# Reading a minibinder interface on a bacterial YCII-related protein

A histidine sits at the end of a helix in the target, a bacterial YCII-related domain-containing protein, just before the chain turns into a loop. Its ring can both form hydrogen bonds and lie against nonpolar side chains, and a 93-residue minibinder was modelled over it. All structures and effects on binding described here were computed, and none was measured.

Target sequence: MPYAITFVDGPGTDREMKSSLRQIHVDYVTRNAGRIIASGGLFPDDDDFPNGGLIILDVESRAEAVDYIENDPFFLHGIFGAYTIQRWKKFVFDHRRVVG

Starting binder sequence: MKFKEYLNELGKFSLKEVIKLEKQLKKLAKIMASNDSFSDAQKQQAKRQAKNAAKIRKKVASGELKNPDKLLMLIESFKLGAEVLKKKVKKKQ

The two are predicted to dock like this:
């Protein structure tokens, strides 16, 4: 059963630092794409610079979800220090109702 | 070189590198913490980064973390992180 992970960057995040680490973060996500149902950046309503992320991760345990998010380069390099993890069940996906 | 010998040598190299990177990151975090030119967010990021390097070093030392692709990626990541902090510290000197 998938896990939904949400994180928000710490207040006053250094955008130059986050931008410098962006490619390593992208590489990490890309390497793990086979386990990711959906992922994306979170944005404030009035800002084009992302301040967090949302991931729907296809793993079988909370421990696997913790391992994934705590090895994200943004976490390792302190861009965010907290996250939430909850079990997630697909109901509507890609504009379609999923049966089961 | 036999595959078993390769894995053993990669483990020794990885631990040595993570120990070095942990020391660098801790030193940089201390320098930033004592310099009011850095924001609280910058100080906290450096502190979390050093703490996470220490956690990784412990996992490598215990054998909990030994996957070669993971180790190499982590080491490259921490090398880049240390270089970014070094540049910021140099700018403020």
């Amino acid at each position: 059963m998938p896990y939904a992970i949400t994180f928000v960057d710490g207040p006053g995040t250094d955008r130059e630092m986050k931008s410098s680490l962006r490619q390593i973060h992208v590489d990490y996500v890309t390497r793990n794409a086979g386990r990711i149902i959906a992922s994306g950046g979170l944005f404030p309503d009035d800002d084009d610079f992302p301040n967090g992320g949302l991931i729907i991760l296809d793993v079988e345990s909370r421990a696997e979800a913790v391992d994934y998010i705590e090895n994200d380069p943004f976490f390792l390099h302190g861009i965010f220090g907290a996250y939430t993890i909850q079990r997630w069940k697909k109901f509507v996906f890609d504009h379609r109702r999923v049966v089961g | 070189m036999k595959f078993k010998e390769y894995l053993n040598e990669l483990g020794k190299f990885s631990l040595k590198e993570v120990i070095k990177l942990e020391k660098q990151l801790k030193k940089l975090a201390k320098i930033m913490a004592s310099n009011d030119s850095f924001s609280d967010a910058q100080k906290q990021q450096a502190k979390r980064q050093a703490k996470n390097a220490a956690k990784i070093r412990k996992k490598v030392a215990s054998g909990e973390l030994k996957n070669p692709d993971k180790l190499l990626m982590l080491i490259e990541s921490f090398k880049l992180g240390a270089e970014v902090l070094k540049k910021k510290v140099k700018k403020k000197q």

In the starting model, binder helices 2 and 3 met around that histidine, H77. Helix 2 ran past target residues F75 to G78, while helix 3 covered M17, L21 and I24 and reached the acidic D14 and E16. Each trial altered the working design, meaning the best binder so far, and every substitution refers to the binder.

## Helix 2 beside the target's histidine and loop

Trial 1, R48N, scored below the starting design. Binder R48 had rested against target G78 and hydrogen-bonded to its backbone. The variant could not be placed reliably, so its contacts were unknown, but asparagine was plausibly too short to reach the loop.

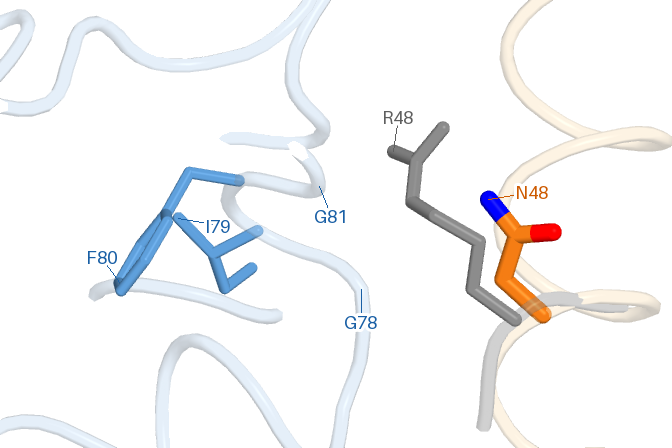
R48N near target G78, I79, F80 and G81, with the old side chain in gray, the new one in orange and target residues in blue. Dashes in these pictures mark polar contacts in a single prediction; the text goes by what most predictions agree on, which may be fewer bonds.

Trial 2, Q45L, was predicted to bind more weakly. Binder Q45, about one helical turn from R48, had also touched target G78. No dependable model of the new complex emerged, though leucine's inability to form side-chain hydrogen bonds may have been a drawback beside exposed backbone.

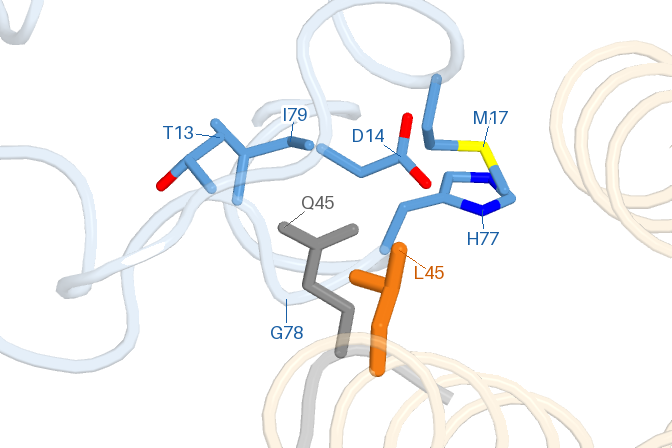
Q45L near target D14, M17, H77 and G78.

In trial 3, Q45E was inferior by the score, and the starting design stayed in place. What became of the contact with target G78 was again uncertain. Glutamate has nearly glutamine's shape, but cannot donate a hydrogen bond and might be repelled by target D14. Together, the two substitutions suggested that this position suited a neutral hydrogen-bond donor.

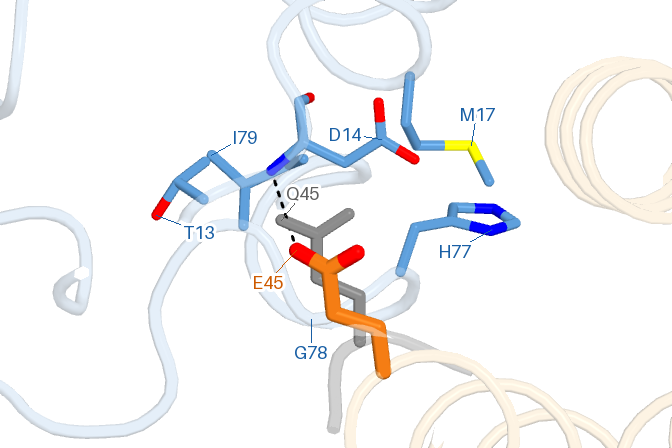
Q45E near target D14, M17, H77 and G78.

Trial 4, Q49I, scored far above the start and became the working design. Glutamine had touched target H77 and hydrogen-bonded to it, whereas isoleucine kept only the packing. Nearby, binder Q45 left target G78 to meet D14 and bond to the H77 backbone, and binder E76 gained contact with target I24. Binder A41 lost target G12, and R48 exchanged its bond to the G78 backbone for bonds to those of F75 and F80. A nonpolar neighbor for the histidine apparently let the whole helix settle differently, showing that giving up a hydrogen bond need not be costly.

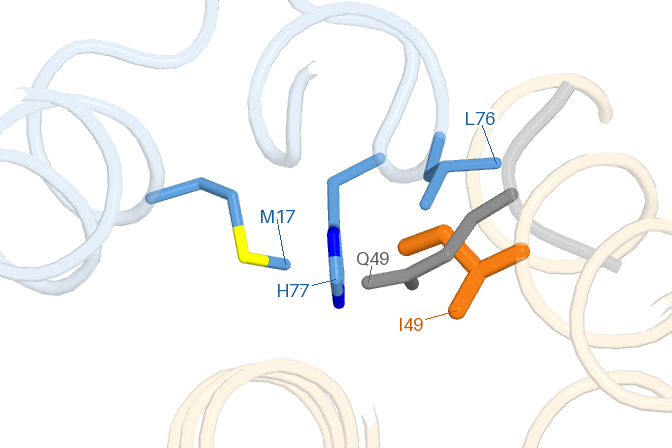
Q49I beside target M17, L76 and H77.

Trial 5, R48A+F78L, was expected to hurt binding greatly and was dropped. Binder R48 had held the backbone of target F75 and F80, while F78 on helix 3 had lain against target L76 and H77. Alanine cannot make those bonds, and leucine offers less surface than an aromatic ring. With two substitutions and no trustworthy placement, the loss could not be assigned to either.

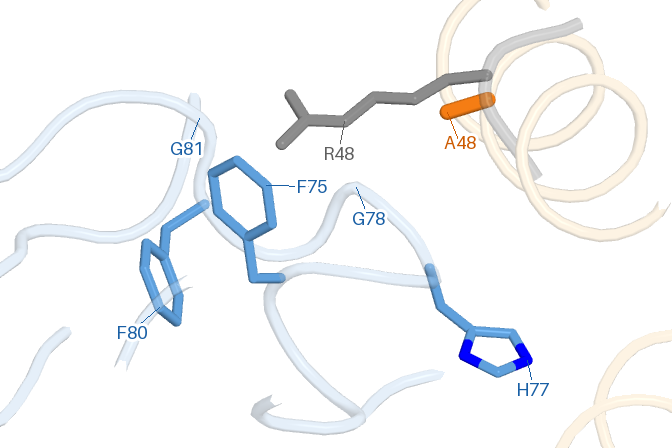
R48A near target F75, G78, F80 and G81.

## Helix 3 and the helix behind the interface

Trial 6, L80I+K87R, was predicted to bind more tightly, and both substitutions entered the working design. Binder L80 had contacted target L21 and I24, and isoleucine kept both while adding S20. Binder K87 had only grazed target E16, whereas arginine formed a salt bridge with it. Either broader packing or charge pairing could have explained the gain, and this trial alone could not separate them.

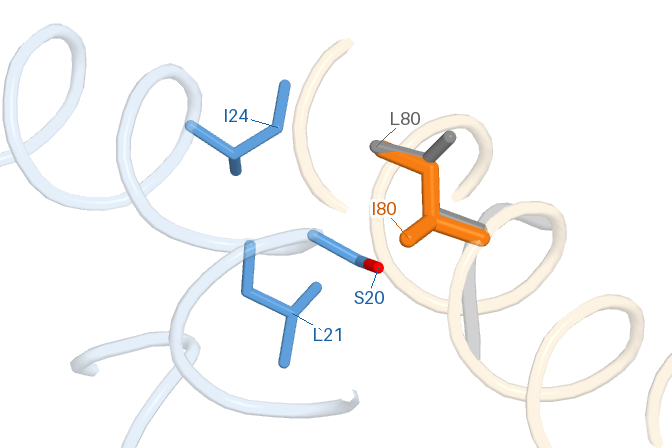
L80I against target S20, L21 and I24.

Trial 7, M73G+L74H, scored about level with the working design and was not kept. Binder M73 had leaned on target Y28, while glycine merely brushed I24 and R31. At binder position 74, faint contacts with target N71 and L76 gave way to firmer contact with N71. A loss and a gain may have cancelled, or this edge may have contributed little.

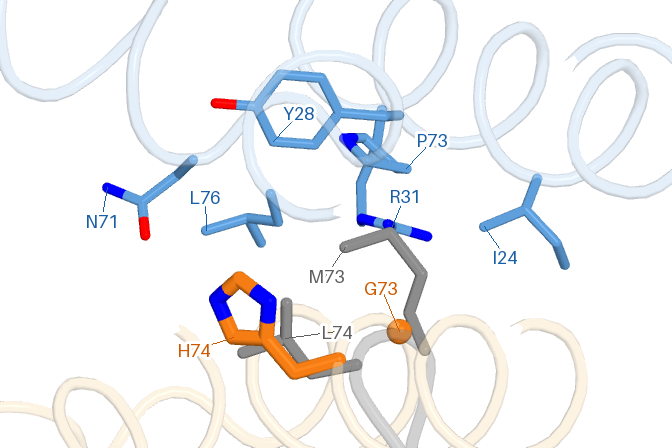
M73G+L74H near target I24, Y28, R31, N71 and L76.

In trial 8, I19T left the score essentially unchanged and was set aside. Neither side chain at this helix 1 position made lasting contact with the target, which fitted the result.

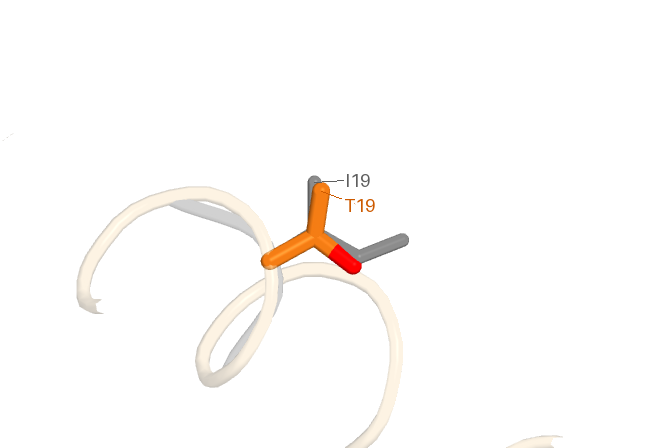
I19T, with no target residue close enough to be drawn.

## Where both helices meet target H77

Trial 9, R48K+S77A, was expected neither to help nor to hurt, and the working design stood. Like arginine, lysine bonded to the backbone of target F75 and F80 and lay along F75 and G78. Alanine preserved serine's contact with target P73 and the hydrogen bond from the binder's backbone to H77. A long, positive donor thus seemed sufficient at position 48, and the serine hydroxyl seemed dispensable.

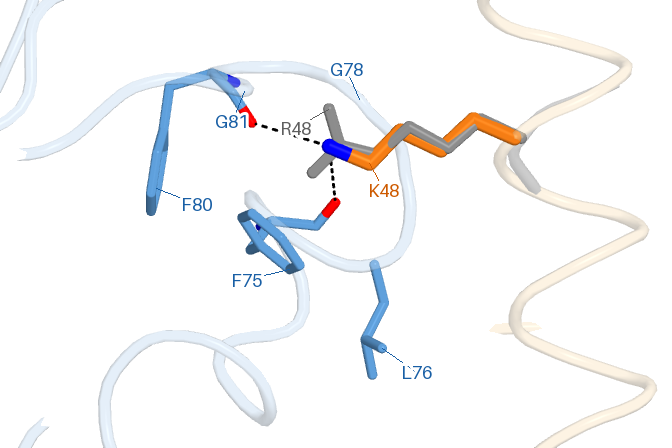
R48K beside target F75, G78 and F80.

Trial 10, I49Q, was inferior by the score, so isoleucine stayed. The restored glutamine hydrogen-bonded to target H77 and touched M17, and binder A41 regained target G12. However, binder Q45 shifted from target D14 toward M17 and G78, and binder S77 lost its backbone bond to H77. The reversal supported the inference from trial 4 that position 49 influenced how its neighbors sat.

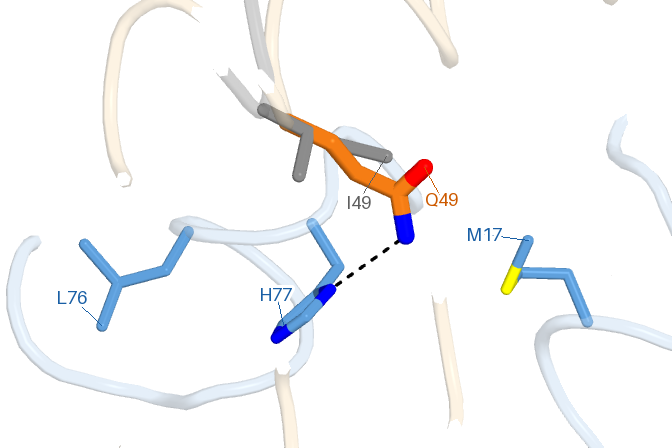
I49Q beside target M17, L76 and H77.

Trial 11, K70Q+F78T, scored far below the working design and was discarded. Binder position 70 had only glancing contacts, with target N71 before and with Y28 as well afterward. Binder F78 had covered target L76 and H77, but threonine reached only H77. Despite new contacts elsewhere with target M17, P73 and H77, binder Q45 lost D14 and R48 lost its bond to F80. Removing the large ring was the likelier cause, although it was not tested alone.

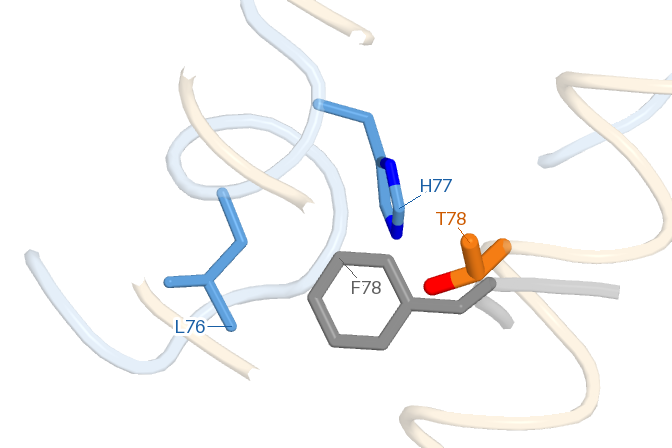
F78T beside target L76 and H77.

## Along helix 3 and across the scaffold

Trial 12, E76D+I80V, was comparable by the score and was not adopted. The shorter aspartate nearly lost binder E76's contact with target I24, while valine retained isoleucine's contacts with S20, L21 and I24. Binder K70 also settled against target N71, and S77 against I24. Valine and isoleucine both branch at the beta carbon, a shape that may have suited this patch.

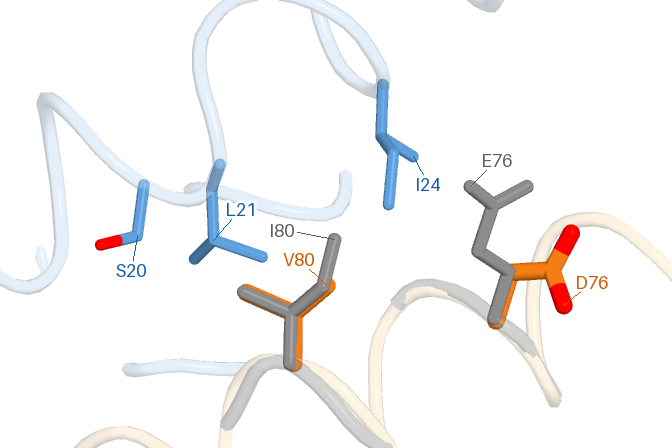
E76D+I80V against target S20, L21 and I24.

In trial 13, K70N made no appreciable difference to predicted binding, and lysine was retained. A slight touch on target N71 was replaced by an equally slight one on R31. This tolerance pointed further toward F78T as the problem in trial 11, though asparagine is an imperfect stand-in for glutamine.

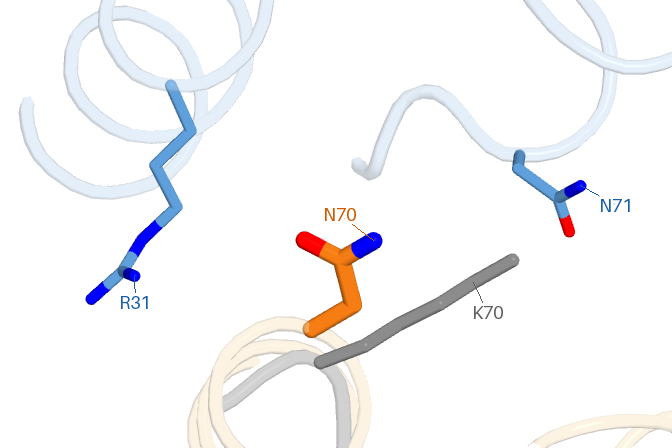
K70N near target R31 and N71.

Trial 14, N8E+L65Q, scored on a par with the working design and was not carried forward. Binder position 8 lay in helix 1 and position 65 in a loop, and neither engaged the target consistently before or after. Binder M73 and S77 picked up contacts with target I24, with no evident benefit.

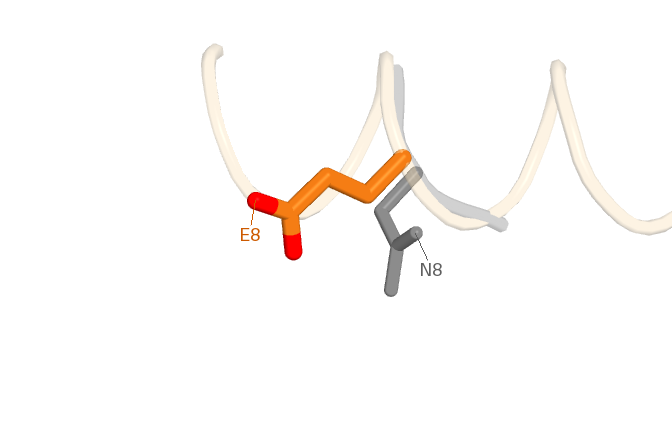
N8E, with no target residue near enough to be shown.

Trial 15, R87K, was predicted to bind about as tightly as the working design, which kept its arginine. The salt bridge with target E16 dwindled to a marginal contact. Because this variant preserved L80I while undoing its partner substitution, it indicated that L80I had supplied most of the gain in trial 6. Exposed salt bridges often add little, since water already solvates both charges well.

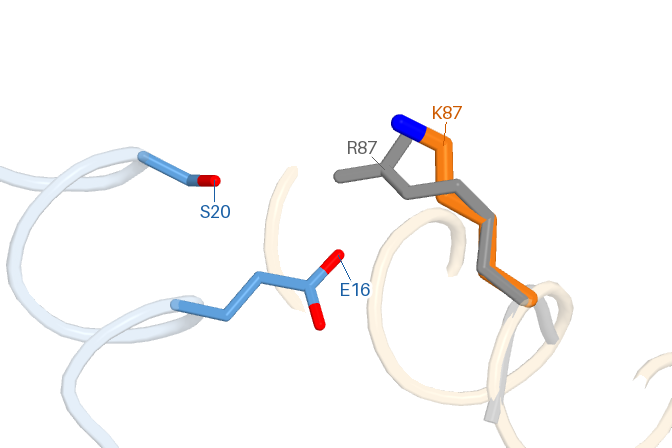
R87K near target E16 and S20.

Trial 16, S77N, was far inferior by the score and was rejected. Binder S77 had nestled against target P73, with its backbone bonded to H77. The variant gave no reliable bound arrangement to inspect. Since alanine had been tolerated in trial 9, a reasonable inference was that asparagine was too bulky for so close an approach.

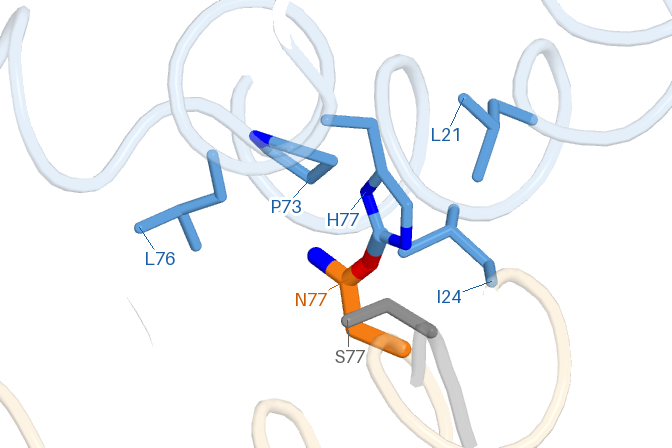
S77N among target L21, I24, P73, L76 and H77.

## The interface as a whole

The best design carried Q49I+L80I+K87R. It scored far above the start, and its interface was predicted with confidence.

Final binder sequence: MKFKEYLNELGKFSLKEVIKLEKQLKKLAKIMASNDSFSDAQKQQAKRIAKNAAKIRKKVASGELKNPDKLLMLIESFKIGAEVLKRKVKKKQ

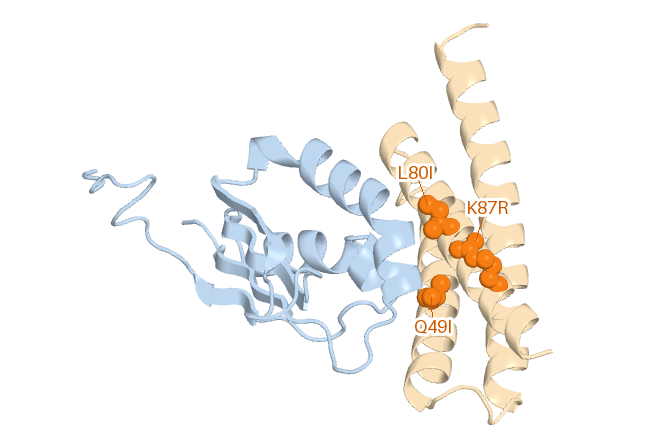
The final complex, with the target in pale blue, the binder in pale orange and the side chains of Q49I+L80I+K87R as orange spheres.

The predictions favored a binder that surrounded target H77 with nonpolar side chains: isoleucine at position 49 and probably a large ring at 78, which also covered target L76. Beside them, they favored donors for the target's backbone, with glutamine at 45 and arginine or lysine at 48. On helix 3, they favored a small serine or alanine at 77 and a beta-branched isoleucine or valine at 80. Binder N52, V84, L85 and K88 also made contacts but were never varied, while position 87, the edge around 70 to 74 and the distant scaffold tolerated the substitutions tried.

The changes to avoid, by these predictions, were a short side chain at binder position 48, leucine or glutamate at 45, glutamine at 49, added bulk at 77 and, less certainly, a smaller residue at 78.